The target was a bacterial DUF4440 domain-containing protein.

Target sequence: MDDKGEIVELALAWAEAIVSNDAAAIGAFMADEWVIVGPDGATSRADFLALVASGDLAHDAMHGIGDARVETYGATALYTARMLNSGHFRGQAFTADEWTTDVFVRRGTRWHCVLSHVTGAT

Starting nanobody binder: ELQLVESGGGLVQAGGSLTVSCAASGFTLSDYIMHWSRQAPGKERELVATILRSGYTIYADTVKGRFTISRDNAKNTLYLQMNSLKPEDTAMYYCARRHEEEIGKFYWGQGTQVTVSG

The predicted pose of the binder on its target:
């Protein structure tokens, strides 16, 4: 399996961890410096995982729409996919249709996500 | 027909080691992303280890450095080697194959009990 295939499977495994709502499982995919950037700005790894651990953020579904795009540049990989997802935030149900780009960096033998960027799909 | 059968659980002292196994039938194990999950009494099921088709492994932070997921493709069997066991590792351990059509949905085995005393 080439690096692109491995990144696709890594992203799928991360999505499975996200819908498990297990902060320790989710964090295994993130570098210490990971942030997610969305319309309201950046959220750190620590703050994101705290929302999951408290139950303030939970996902109950996540579905890819269409094919993912994967590009690799040596020890860096960009994974872009359109994701329909749902859950609740502070007790309020949400659904979201989003383009997500995840940037993975290989350090030694391990890939970790260093950045996620999310924008609404029109 | 797809089947997953876990075995090798038991009672072990804190600090000890144990390997659990999952025999797969009805599919080729190395063609799929495979997981180990666990569920302690009164708690939610948690993912502890994942192995990709390539052999790349991912571990939950709570078990990283202590647990090793592996597979023997000739025996169509998945393994979880657990070292430096703690009482909080006490749980029913399940192997799981992801469902191709839905993220977070799995085919599960019956589980094998691991109990860590002390």
């Amino acid at each position: 399996m080439d690096d692109k295939g491995e990144i696709v499977e890594l992203a799928l495994a991360w999505a499975e961890a996200i819908v498990s709502n297990d902060a320790a499982a989710i964090g295994a995919f993130m570098a210490d410096e990971w942030v997610i950037v969305g319309p309201d700005g950046a959220t750190s790894r620590a703050d994101f995982l705290a929302l999951v651990a408290s139950g303030d953020l939970a996902h109950d579904a996540m579905h890819g729409i269409g094919d993912a795009r994967v590009e690799t540049y040596g020890a860096t990989a960009l994974y872009t996919a359109r994701m329909l997802n749902s859950g609740h935030f502070r007790g309020q149900a949400f659904t979201a249709d989003e383009w997500t780009t995840d940037v993975f960096v290989r350090r030694g033998t391990r890939w970790h996500c260093v950045l996620s960027h999310v924008t609404g799909a029109t | 027909e797809l089947q997953l059968v876990e075995s090798g659980g038991g009672l072990v002292q804190a600090g000890g080691s144990l390997t659990v196994s999952c025999a797969a039938s009805g599919f080729t194990l190395s063609d799929y992303i495979m997981h180990w999950s666990r569920q302690a009494p009164g708690k939610e099921r948690e993912l502890v280890a994942t192995i990709l088709r390539s052999g790349y492994t991912i571990y939950a932070d709570t078990v990283k450095g202590r647990f090793t997921i592996s597979r023997d493709n000739a025996k169509n069997t998945l393994y979880l080697q657990m070292n430096s066991l703690k009482p909080e590792d006490t749980a029913m351990y399940y192997c799981a194959r992801r469902h191709e059509e839905e993220i977070g949905k799995f085919y599960w085995g019956q589980g094998t009990q691991v109990t860590v005393s002390g």

All structures, and all judgments of whether a change raised, lowered or preserved binding, were computed rather than measured.

The first candidate carried the binder mutations H35K, Y56E and F106Y. H35 in CDR1 had hydrogen-bonded to target E16, against which F106 in CDR3 also rested. Y56 in CDR2 had nestled among target E6, L10, R110 and W111, hydrogen-bonding to the W111 backbone. Our model estimated that these mutations diminished binding, so the starting design remained the incumbent. No reliable pose emerged, and no single mutation could be blamed.

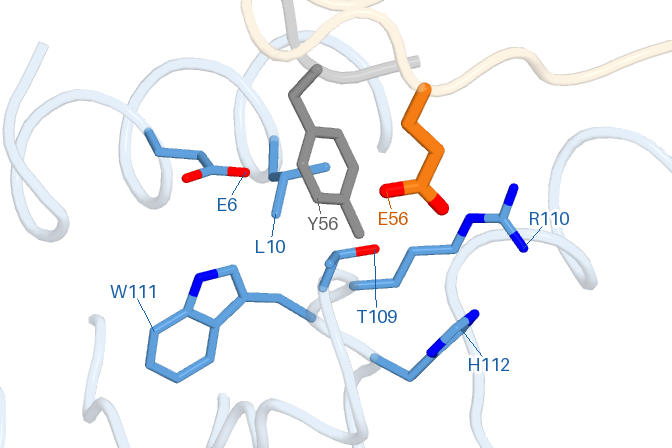
Y56E near target E6, L10, R110 and W111, with the old side chain gray, the new one orange and target residues blue. Throughout, dashed lines are the polar contacts of just the one model drawn; the text follows the consensus of the predictions, so the two can differ.

The next candidate, F106L, replaced the ring lying against target E16. It was expected to strengthen the complex greatly and became the incumbent. L106 only grazed E16, so the contacts did not explain the gain, although an aromatic ring may have been awkward to accommodate here.

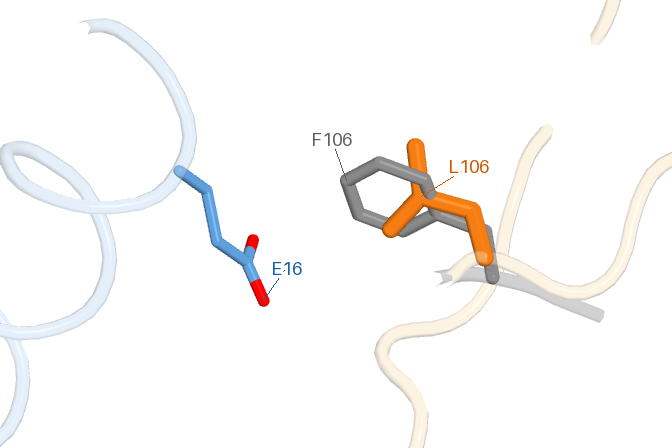
F106L beside target E16.

I33L, E101K and K105F were then added together. I33 in CDR1 had touched target E9, while E101 and K105 in CDR3 had no persistent partner. The candidate was predicted to bind more tightly than the incumbent, and all three mutations were carried forward. L33 lay against target A13, F105 brushed E16 and K101 still lacked a partner, while binder I103 gained contact with target V19. Better nonpolar packing was a plausible cause, but individual contributions were not isolated.

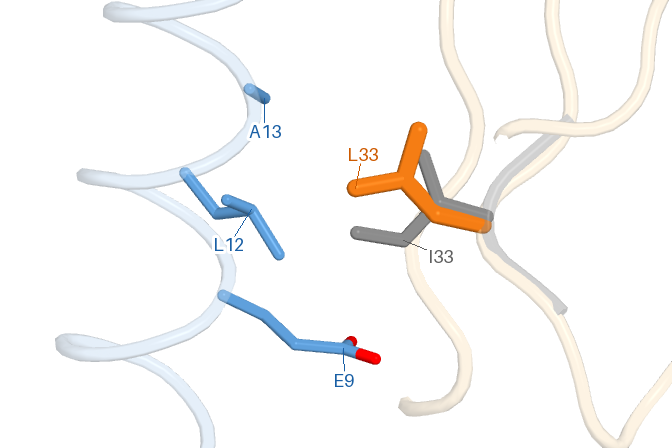
I33L near target E9, L12 and A13.

L33Y enlarged the side chain facing target A13. With this mutation, the modelled association seemed to deteriorate sharply. Y33 touched target E9, L12, A13 and E16 and hydrogen-bonded to E16. However, binder I103 lost target V19 and M62, and binder G104 lost its backbone hydrogen bond to E16. The ring probably made its contacts at the expense of the fit of CDR3.

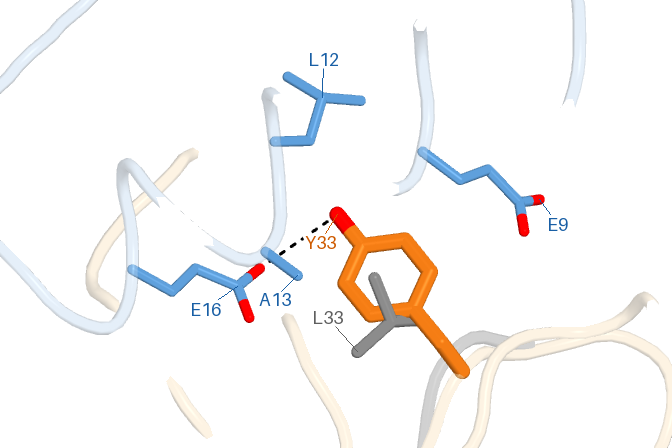
L33Y near target E9, L12, A13 and E16.

Another candidate combined Y56L, I103P and F105K. Y56 had occupied its site by target L10 and W111, I103 had covered target L12, A15, E16, V19 and M62, and F105 had skimmed E16. Relative to the incumbent, these mutations made the predicted interaction far weaker. The binder could not be placed with confidence, perhaps because two extensively packed side chains had changed at once.

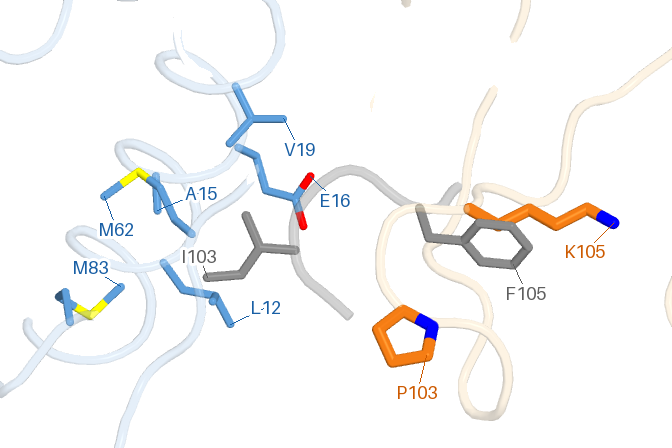
I103P and F105K laid onto the earlier design's pose, near target L12, A15, E16, V19 and M62.

T57S and H99S were next tested with I103P. The backbone of T57 had hydrogen-bonded to target R110, H99 had made no lasting contact, and I103 had filled the patch around target V19. Our model estimated that the combination reduced binding. S57 kept the backbone bond and S99 remained unengaged, but P103 lay against target H63 instead. Target E16 lost both its salt bridge to binder R98 and its hydrogen bond to binder G104, suggesting that CDR3 had shifted.

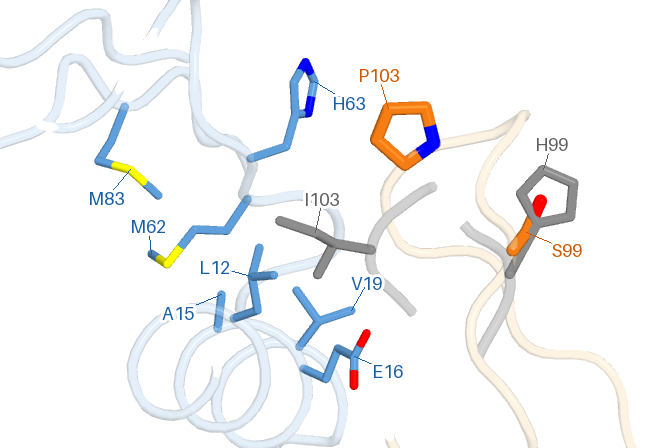
I103P and H99S near target E16, V19, M62 and H63.

Y56D alone replaced the tyrosine lodged among target E6, L10, R110 and W111. It was expected to weaken the complex severely, and it yielded no dependable pose. Aspartate was probably too short to reproduce the ring's packing or its bond to the W111 backbone, and target E6 may have repelled it.

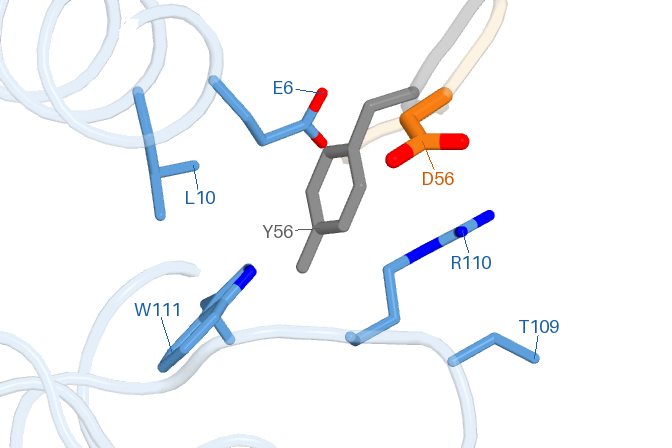
Y56D near target E6, L10, R110 and W111.

E102R reversed the charge of a CDR3 residue in marginal contact with target E16 and H63. The candidate was predicted to bind more loosely than the incumbent. R102 retained only a faint contact with E16 and formed no salt bridge. These small differences left the decline unexplained.

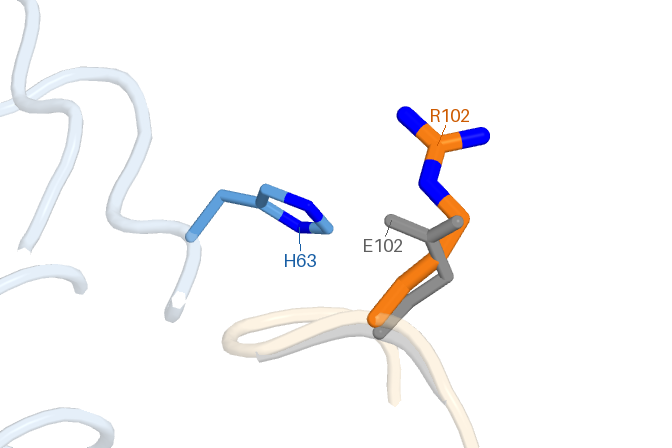
E102R beside target H63.

I58M, R98Y and L106N came next. I58 had rested on target L10 and F29, R98 had touched L12 and formed a salt bridge with E16, and L106 had grazed E16. With these mutations, the computed association appeared to worsen greatly. M58 kept its partners and added target A28, Y98 leaned on E16, and N106 hardly reached it. Binder L33 also lost target A13. Removal of the salt bridge was a likely contributor, though it was not tested separately.

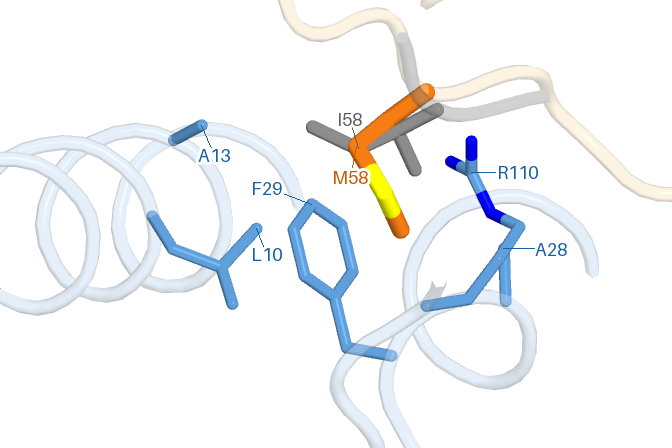
I58M near target L10, A28 and F29.

Y56K put a positive charge in place of the ring that contacted target E6, L10, R110 and W111. Compared with the incumbent, it made the predicted interaction much weaker, and no pose could be trusted. Because both lysine and aspartate fared poorly, the site probably depended on tyrosine's shape and hydrogen bond more than on charge.

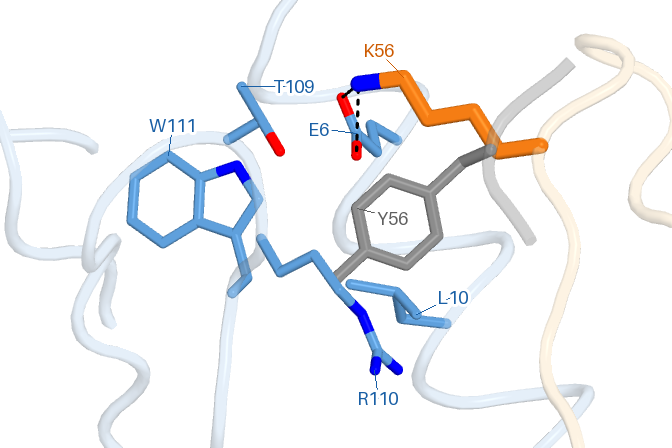
Y56K near target E6, L10, R110 and W111.

The following candidate carried L33I, F105Y and L106K. L33 had touched target A13, while F105 and L106 had sat at the fringe of target E16. Our model estimated that binding was essentially unchanged, and the incumbent was retained. I33 returned to target E9, Y105 had no stable partner, and K106 formed a salt bridge with E16. That bridge may have offset losses elsewhere, or may have added little once the cost of shedding water was paid.

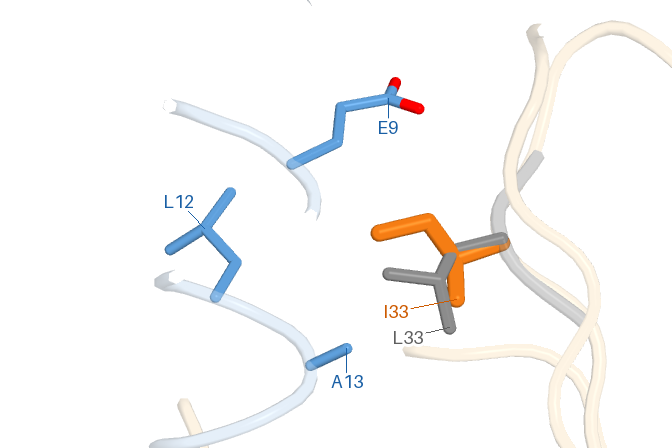
L33I near target E9, L12 and A13.

I58F, R98T and L106R together altered the residue resting on target L10 and F29, the arginine paired with target E16, and the leucine brushing E16. They were expected to weaken the complex substantially. No credible pose was obtained, so crowding by F58 and loss of the R98 salt bridge remained only possible explanations.

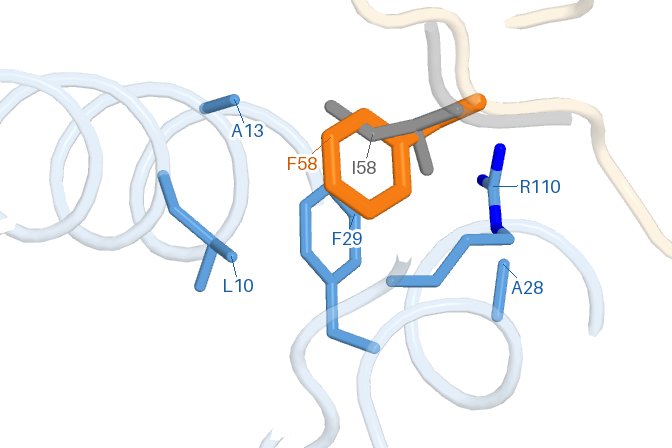
I58F near target L10, A13, A28 and F29.

L52E was then combined with Y56D and R98S. L52 had lain against target E9 and L10, Y56 had occupied the site beside W111, and R98 had engaged L12 and E16. The candidate was predicted to bind far more loosely than the incumbent, and its placement was uncertain. Y56D had been very damaging alone; another acid near target E9 and the removal of the arginine may have compounded the harm.

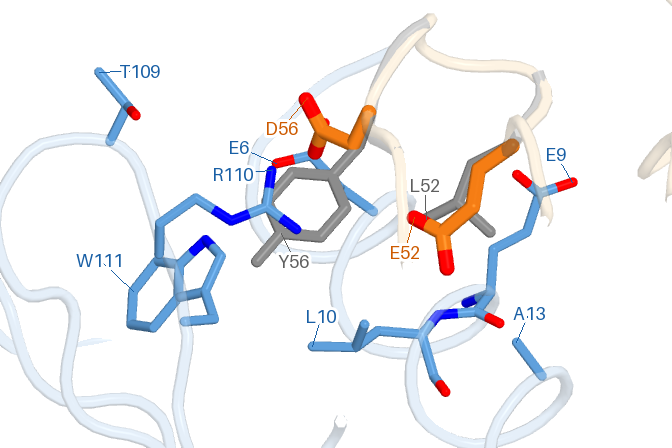
Y56D and L52E laid onto the earlier design's pose, near target E6, E9, L10, R110 and W111.

G104R added a side chain to the CDR3 glycine whose backbone hydrogen-bonded to target E16. With this mutation, the modelled association seemed to decline steeply. The bond disappeared, and R104 only just reached target D60. Binder H35 gained a hydrogen bond to E16, while binder I103 lost target V19 and gained H63. The loop probably needed glycine's small size or backbone freedom to seat itself.

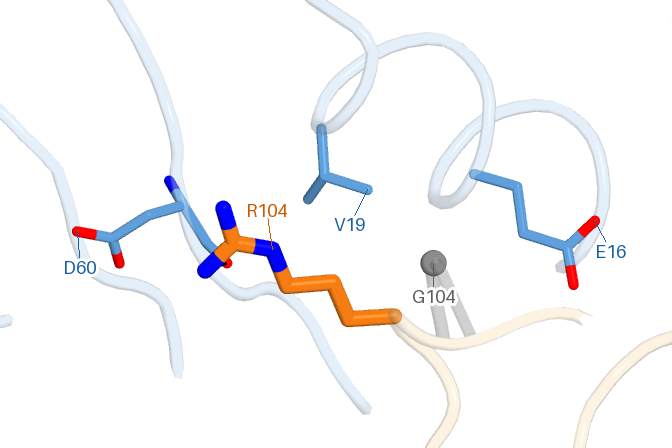
G104R near target E16, V19 and D60.

Another candidate joined R53N and Y59R to I103P. R53 had held target E9 through packing, a salt bridge and a backbone hydrogen bond. Y59 had lightly touched target A28, and I103 had covered the V19 patch. Relative to the incumbent, the predicted interaction was far weaker, with no well-defined pose. Losing the charge pair with E9 may have added to a disturbance of CDR3.

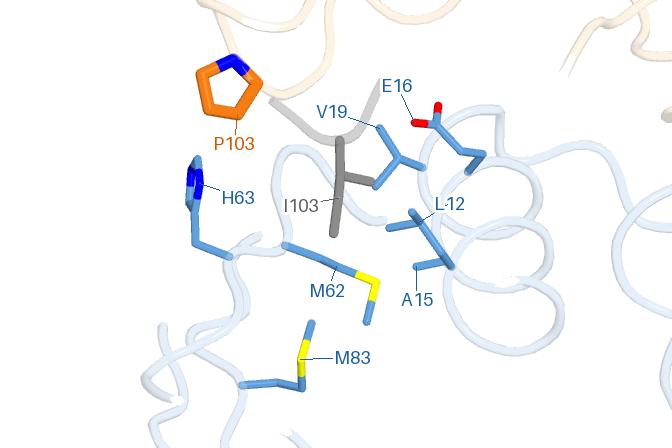
I103P laid onto the earlier design's pose, near target L12, A15, E16, V19 and M62.

I103P was also tested alone, removing the isoleucine that contacted target L12, A15, E16, V19 and M62. Our model estimated that it diminished binding. The binder adopted a different pose, with P103 against target S54 and G55. Proline restricts the backbone and has less reach than isoleucine, which likely kept it from filling the original patch.

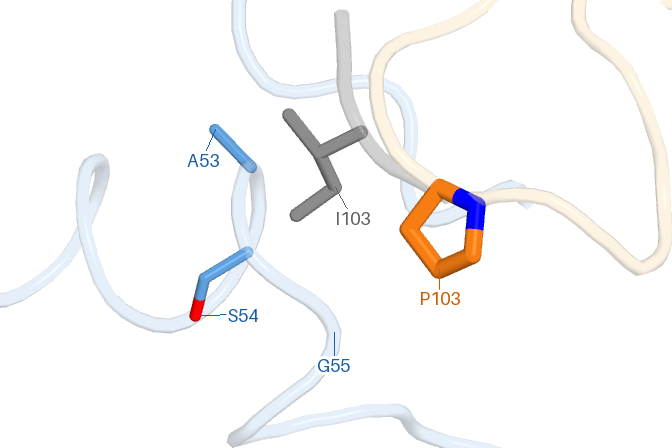
I103P near target A53, S54 and G55, with the old binder laid onto the new pose.

L29I changed a CDR1 residue that had no sustained contact with the target. It was expected to leave the strength of the complex about the same and was not adopted. I29 also stayed off the interface, which probably explained why this conservative exchange mattered little.

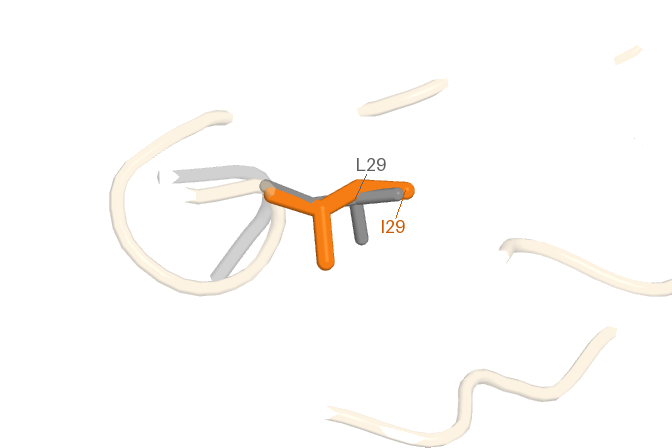
L29I, with no target residue close enough to be drawn.

The best design overall carried I33L, E101K, K105F and F106L. It had a confidently modelled interface and was predicted to bind far better than the starting nanobody.

Final sequence: ELQLVESGGGLVQAGGSLTVSCAASGFTLSDYLMHWSRQAPGKERELVATILRSGYTIYADTVKGRFTISRDNAKNTLYLQMNSLKPEDTAMYYCARRHEKEIGFLYWGQGTQVTVSG

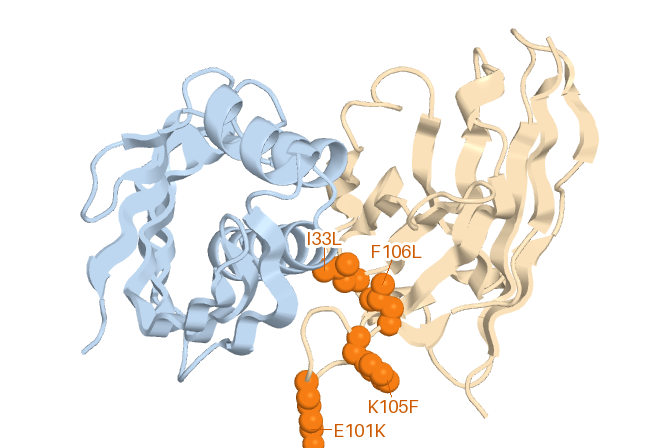
The final complex, with the target pale blue, the binder pale orange and side chains that differ from the start as orange spheres.

The predictions favored a binder that gripped the target helix running through E6 to V19 with both CDR2 and CDR3. In CDR2, this meant tyrosine at 56 to pack by target L10 and bond to the W111 backbone. Aliphatic L52 and I58 also met L10, and R53 paired with target E9, although these three were mutated only in combinations. Framework residues extended the interface, with L47 against target A17 and A25 and D61 paired with target R45.

In CDR3, the favored arrangement had isoleucine at 103 on the largely nonpolar patch around target V19 and M62, with glycine at 104 and arginine at 98 both engaging target E16. Leucine in place of phenylalanine at 106 gave the clearest predicted gain, and CDR1 position 33 suited a medium-sized aliphatic side chain. The predictions disfavored charge at 56, tyrosine at 33, proline at 103, arginine at 102 or 104, and every combination that removed R98. New contacts did not compensate when the existing CDR3 contacts were disturbed.